Researcher: The target is Antitoxin: MNDFRKRITTNPNILTGKPTVAGTRIPVELILKKLAQNTSIDEILSDFPRLTRKDVQAAILYAEKLVEEQVTVH

The starting nanobody, numbered sequentially along its chain, is: QLQLQESGPGLVKPSETLSLTCTVSGGSISAILILWSWIRQPPGKGLEWIGHILVGVSTKYNPSLENRVTISVDTSKNQFSLKLSSVTAADTAVYYCARADLLSLLRGGPGYRGQGTLVTVSS

This is the structural model for those sequences.
């Protein structure tokens, strides 16, 4: 089981079920957007003190897993 | 504009190594949050994911192939490559390279795939 499952939550009552960091309302999308804009991990953690480095990594791994689910054939 | 072009031999002998290269133009192979994949479709079958690389983060392979597959990146040539060793007739397929922006995919956006190249494994 991938470690990101403990850190990423999909709850219909939080942002209409968008994936978020567990215990927060910070969406995976926002984390990925900041990374795509060349925001460093240290700067992200400064902007969102409730996040950890493992939470940022979990956001990336969550999105990576979605690609595997779309194309996987056994 | 972004283009992916597969290249390599169309005919490979059994027991040899299948080697393909994907040349990327209109974008950088080193771009952050971009997932570079190899996919194949055997005749009359569905698409099969071979593996992918997320540069600087991870490389993952289909477990059924992982002992025979290597995906690598050459940033100086803006290319990524597939090597599949010890091939048999079962490895005959159309091989595609593909690009997915993880942020775009999370928002329901499309991936991007090359035209594909047929590789036949035959004596």
């Amino acid at each position: 089981m991938n470690d990101f499952r403990k850190r990423i939550t999909t709850n219909p009552n939080i942002l209409t079920g968008k994936p978020t960091v567990a215990g927060t309302r910070i969406p995976v999308e926002l984390i990925l957007k900041k990374l795509a804009q060349n925001t460093s991990i240290d700067e992200i953690l400064s902007d969102f003190p409730r996040l950890t480095r493992k939470d940022v990594q979990a956001a990336i791994l969550y999105a990576e897993k979605l690609v595997e689910e779309q194309v996987t054939v056994h | 504009q972004l283009q992916l072009q597969e290249s390599g031999p169309g005919l490979v002998k059994p027991s040899e190594t299948l080697s393909l290269t994907c040349t990327v133009s209109g974008g950088s192979i080193s771009a952050i949050l971009i997932l570079w994949s190899w996919i194949r479709q055997p005749p009359g079958k569905g698409l099969e994911w071979i593996g992918h690389i997320l540069v600087g983060v991870s490389t993952k392979y289909n477990p059924s192939l992982e002992n025979r597959v290597t995906i690598s990146v050459d940033t100086s040539k803006n290319q990524f490559s597939l090597k599949l060793s010890s091939v048999t007739a079962a490895d005959t397929a159309v091989y595609y390279c593909a690009r997915a922006d993880l942020l775009s995919l999370l928002r329901g956006g499309p991936g991007y795939r090359g035209q594909g190249t047929l590789v036949t494994v035959s004596s």

Modeller: Every structure and effect here is a computational prediction, with no experimental confirmation.

Researcher: What does S58T/L102W do to the nanobody in the first round?

Modeller: It is strongly disfavored by the calculation, so the starting design remains the baseline. Originally, S58 in CDR2 hydrogen-bonds to target E64, and L102 in CDR3 rests against target A63. The variant cannot be placed reliably. Tryptophan may be too large to fit against that helix, but the two mutations are not separated here.

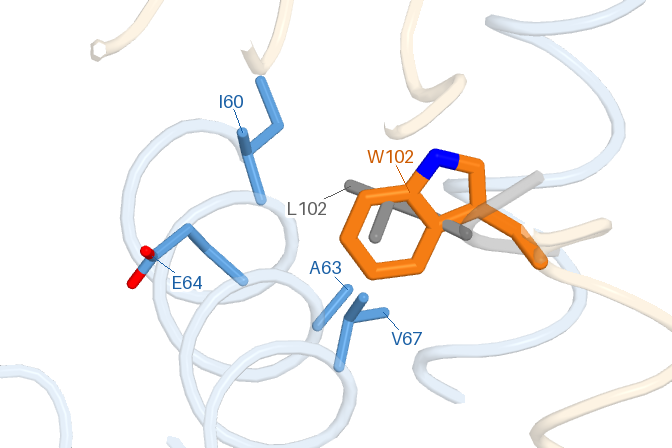
Binder mutation L102W is shown with the old side chain gray, the new one orange, and target I60, A63, E64 and V67 blue. Each close-up shows one of several predicted models, with close polar atoms joined by dashes; the text counts only contacts that most of the models share.

Researcher: How about L54M/L106I?

Modeller: Predicted affinity is essentially unchanged, and the baseline stays. In CDR2, M54 lies against target I60 and E64, which leucine only grazes. In CDR3, I106 trades target V28, E29 and Y62 for A63. Elsewhere, binder L33, L35 and H52 lose their packing against target A36, E64 and E68, respectively. Gains and losses may cancel.

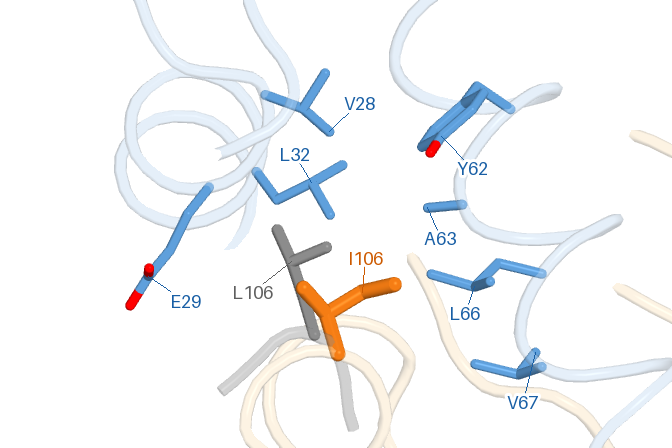
L106I is shown among target V28, E29, Y62 and A63.

Researcher: And L102V on its own?

Modeller: It is predicted to destabilize the complex greatly and is dropped. Leucine touches target A63, whereas valine leaves the binding mode uncertain. Since valine is also hydrophobic, leucine's reach and shape probably matter here.

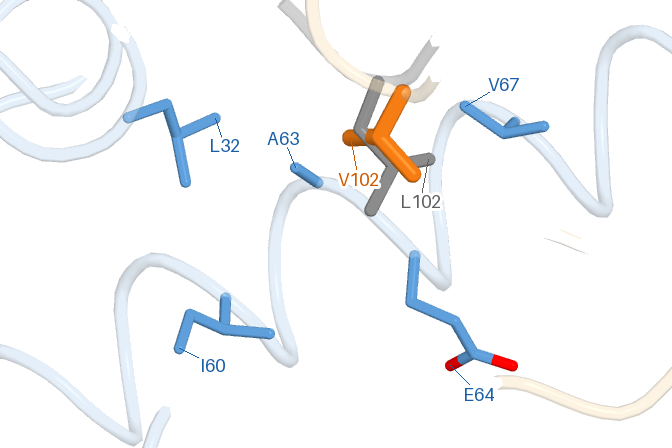
L102V appears beside target I60, A63, E64 and V67.

Researcher: What comes of L54R/A100S/L106V?

Modeller: Predicted affinity increases, and this becomes the baseline. R54 turns a marginal contact into a salt bridge with target E64, while binder S58 and K60 give up their interactions with that glutamate. S100 in CDR3 brushes target V67, where alanine has no stable partner. V106 keeps target V28 and E29 and exchanges Y62 for L32 and A63. Pairing arginine with an acidic residue is a plausible benefit, though no single mutation can take the credit.

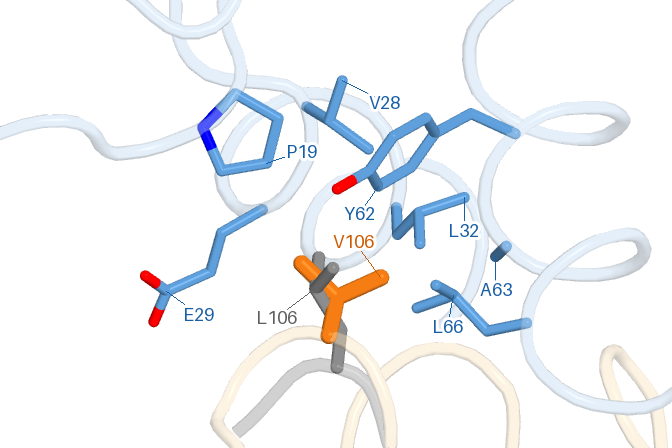
L106V is drawn with target V28, E29, L32, Y62 and A63.

Researcher: From there, what does R54S/R107D do?

Modeller: It underperforms badly in silico and is discarded. In the baseline, binder R54 and R107, the latter in CDR3, form salt bridges with target E64 and E29. The variant has no dependable geometry. Serine removes one positive charge and aspartate reverses the other, which probably suits these glutamates poorly, despite target K33 lying near binder position 107.

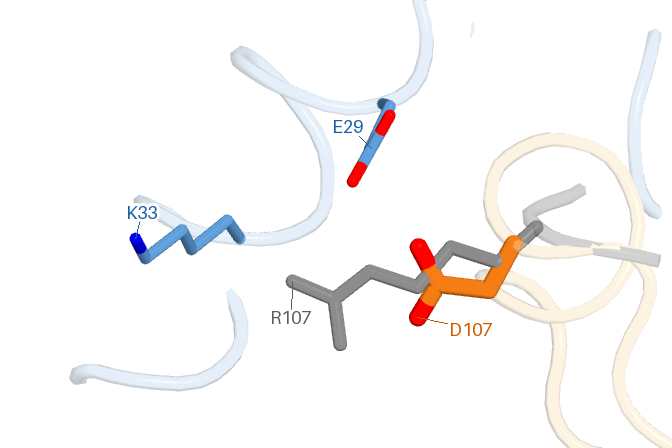
R107D is overlaid on the earlier design's pose, near target E29 and K33.

Researcher: How does L103F in CDR3 fare?

Modeller: Predicted affinity decreases sharply, so leucine stays. L103 contacts target E29, L32 and K33, while phenylalanine keeps L32 and K33 but loses E29. Binder R107 also no longer sits close to the like charge of target K33, yet that does not rescue the design. A rigid ring may fit this helix less well than a branched aliphatic chain.

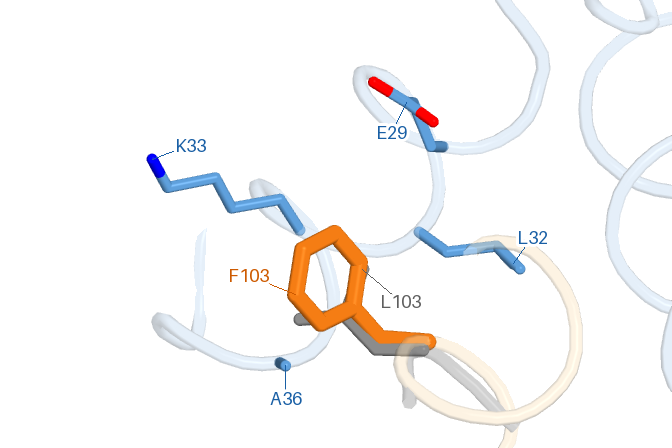
L103F is shown against target E29, L32, K33 and A36.

Researcher: What about L35V in the binder's CDR1?

Modeller: It is favored by the calculation and joins the baseline. Leucine contacts target E64 and V67, whereas valine keeps only V67, and binder I32 loses its contact with target A36. These losses do not explain the gain. Perhaps the shorter side chain eases crowding around target E64.

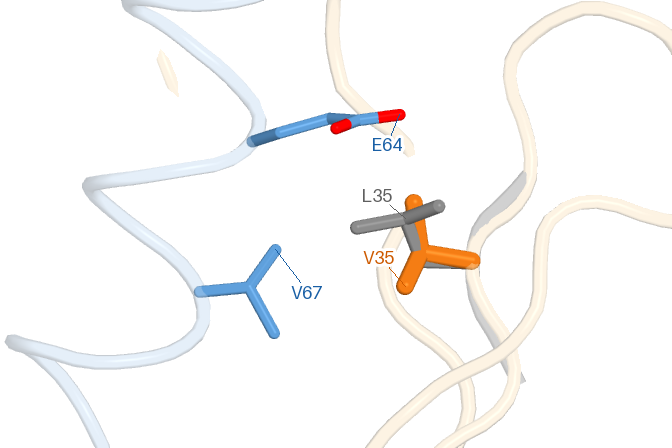
Binder L35V appears next to target E64 and V67.

Researcher: What happens with L33F/L102H/L103Y?

Modeller: The combination is predicted to destabilize the complex severely and is not kept. In the baseline, L33 in CDR1 meets target L32 and A36, binder L102 meets target A63, and binder L103 meets target E29, L32 and K33. With rings replacing these leucines, no trustworthy arrangement emerges. Poor shape matching is a reasonable guess, but the blame cannot be apportioned.

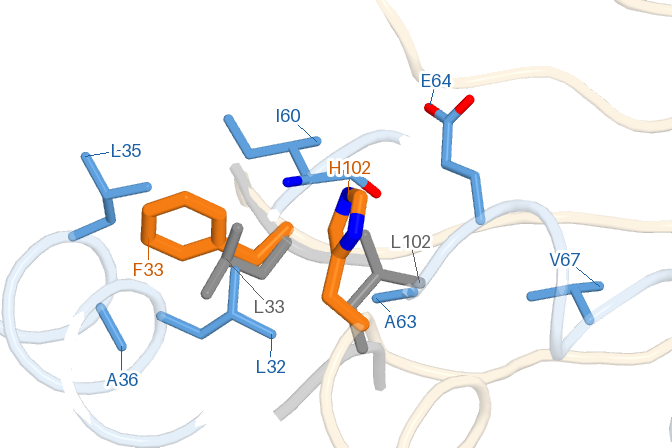
L102H and L33F are superimposed on the earlier design's pose, with target L32, L35, A36, A63 and E64.

Researcher: And V35F/R107K?

Modeller: It is heavily disfavored by the calculation, leaving the baseline as it is. Binder V35 sits against target V67 and binder R107 pairs with target E29, but the variant's contacts are too uncertain to read. Phenylalanine may overfill the space, or lysine, though still positive, may lack the reach and hydrogen-bonding geometry of arginine.

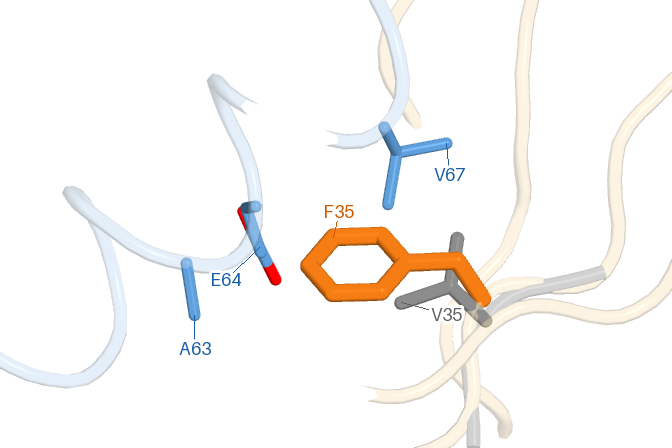
V35F is laid over the earlier design's pose, beside target A63, E64 and V67.

Researcher: What does the round with S58T/S100R give?

Modeller: It performs about the same in silico, so neither mutation is carried forward. T58 hydrogen-bonds to target E64 and R100 leans on target V67, where each serine makes only a glancing contact. Closer contacts therefore need not raise predicted affinity. The tolerance of S58T here also suggests that L102W is the main problem in the first round.

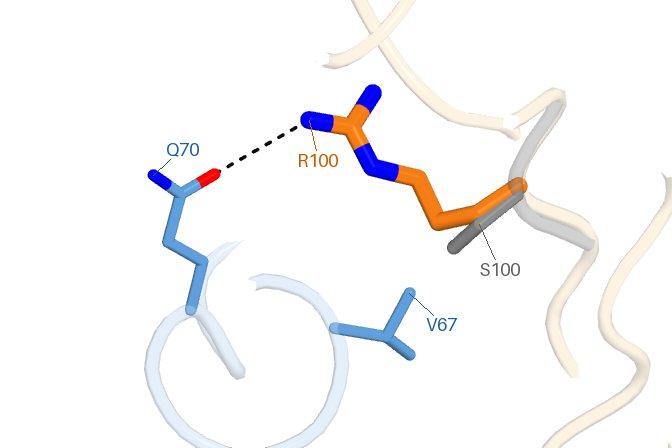
S100R is drawn alongside target V67 and Q70.

Researcher: How does S37N/V106A compare?

Modeller: Predicted affinity decreases steeply, and the pair is set aside. In CDR1, S37 skims target V67, while N37 contacts target V71. Binder V106 covers target V28, E29, L32 and A63, but alanine hardly reaches L32. Binder L47 gains contact with target T72, and binder S100 a hydrogen bond to target Q70, without compensating. Uncovering the largely hydrophobic patch is the likely cost, although N37 may contribute.

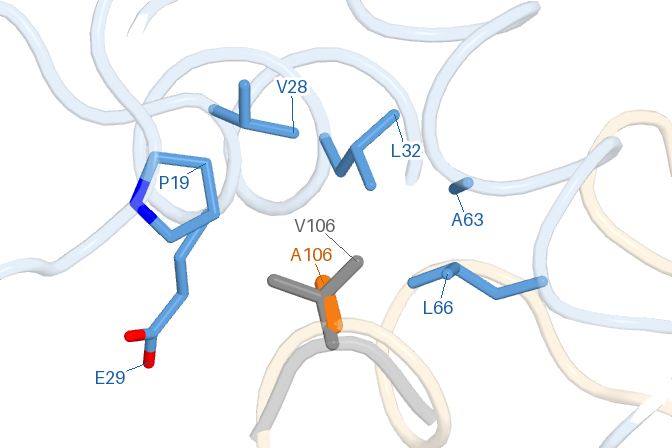
V106A is shown facing target V28, E29, L32 and A63.

Researcher: What does L33F do by itself?

Modeller: It underperforms by a wide margin in silico, so the binder keeps L33. Leucine contacts target L32 and A36, whereas the ring contacts target L35 and A36. Losing target L32 may matter because binder L103 and V106 also gather around it in a hydrophobic cluster.

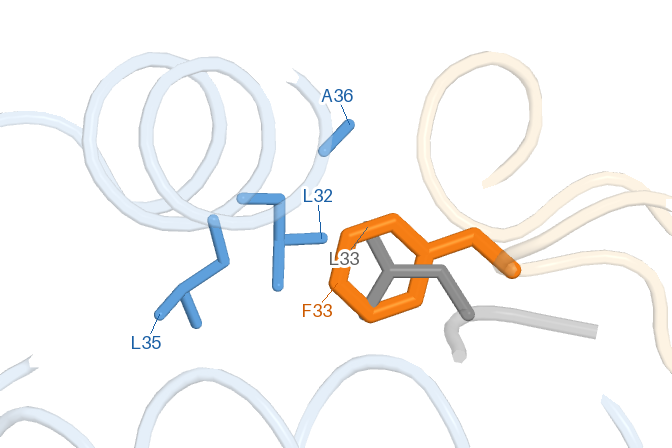
Binder L33F appears with target L32, L35 and A36.

Researcher: And H52K/L102S?

Modeller: That pair is expected to reduce affinity greatly and is not adopted. In the baseline, H52 in CDR2 lightly touches target E64, V67 and E68, and binder L102 rests on target A63. The variant finds no convincing placement. Lysine might seem suited to those glutamates, but serine removes a hydrophobic side chain. Given L102V, losing that leucine could be enough, and the effect of H52K remains unknown.

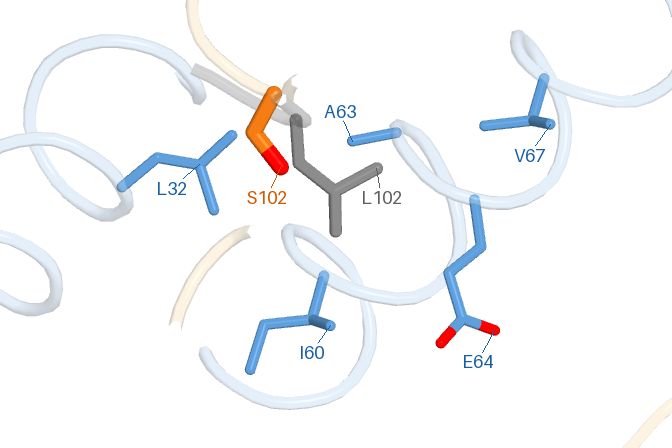
L102S is mapped onto the earlier design's pose, near target I60, A63, E64 and V67.

Researcher: What is the result of A31D/V106L?

Modeller: It is predicted to stabilize the complex and becomes the baseline. Position 31 in CDR1 has no steady partner as either alanine or aspartate. The restored L106 keeps target V28, E29 and L32 and reaches Y62 in place of A63. Binder S100 and the backbone of binder P110 gain hydrogen bonds to target Q70, and framework L47 meets target T72, while binder K60 loses its salt bridge to target E68. Leucine may fill its patch better in this background, but an indirect effect of D31 cannot be excluded.

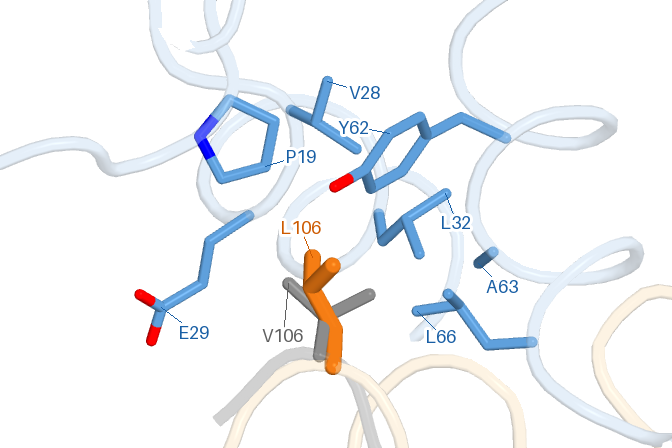
V106L is shown amid target V28, E29, L32, Y62 and A63.

Researcher: How about L105I in CDR3?

Modeller: It is expected to reduce affinity, so the baseline holds. Leucine spans target L66, V67 and Q70, and isoleucine retains only L66 and V67. The hydrogen bonds from binder S100 and P110 to target Q70 disappear, as does the packing of binder H52 against target V67. Branching closer to the backbone may shift the loop enough to disturb its neighbors.

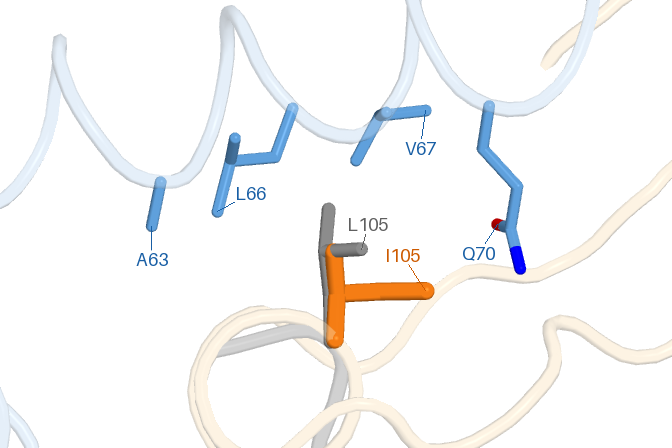
L105I is drawn against target A63, L66, V67 and Q70.

Researcher: And L105F?

Modeller: It is strongly disfavored by the calculation and is dropped. Where leucine nestles against target L66, V67 and Q70, phenylalanine yields no reliable model of the complex. Together with isoleucine, this suggests that the site selects for shape as well as hydrophobicity.

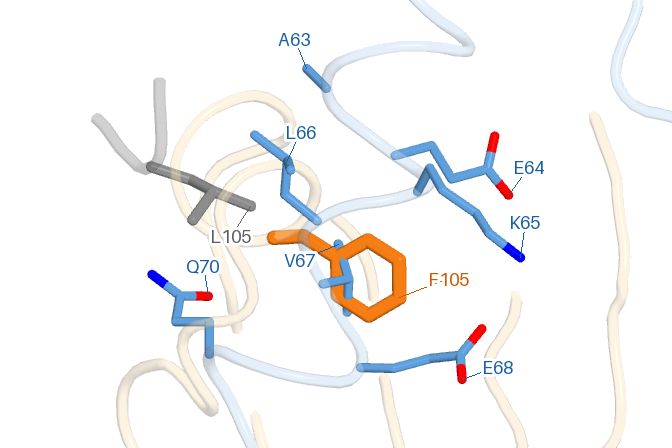
L105F is overlaid on the earlier design's pose, with target A63, L66, V67 and Q70.

Researcher: Which design is best overall?

Modeller: The one carrying A31D/L35V/L54R/A100S, with position 106 back at leucine. It far outperforms the start in silico, and its interface is predicted with confidence. Its sequence is: QLQLQESGPGLVKPSETLSLTCTVSGGSISDILIVWSWIRQPPGKGLEWIGHIRVGVSTKYNPSLENRVTISVDTSKNQFSLKLSSVTAADTAVYYCARSDLLSLLRGGPGYRGQGTLVTVSS

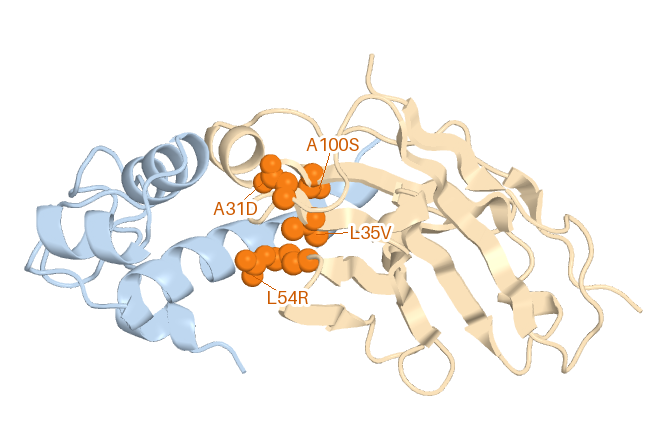
The whole final complex is shown with the target pale blue, the binder pale orange, and side chains that differ from the start as orange spheres.

Researcher: What does this target want from a binder?

Modeller: The predictions favor aliphatic side chains fitted closely to its helices. Binder L33, L103 and L106 surround target L32, binder L102 lies on target A63 and E64, and binder L105 spans target L66, V67 and Q70. Leucine is preferred over every replacement tried at binder positions 33, 102, 103 and 105. Position 106 is more forgiving, accepting valine or isoleucine alongside other mutations, and position 35 does best with valine against target V67.

Around that core, the favored design matches the target's polar groups. Binder R54 and H52 engage target E64, binder R107 pairs with target E29, and binder S100 and the CDR3 backbone hydrogen-bond to target Q70. Framework I39, Q41, L47 and W49 extend the interface over target E68, V71, T72 and H74.

The calculations argue against putting aromatic rings in the core, shortening binder L102 or changing the branching of binder L105. Less certainly, because the evidence comes from combined mutations, they also discourage alanine at 106 and replacing the arginines that face the target's glutamates.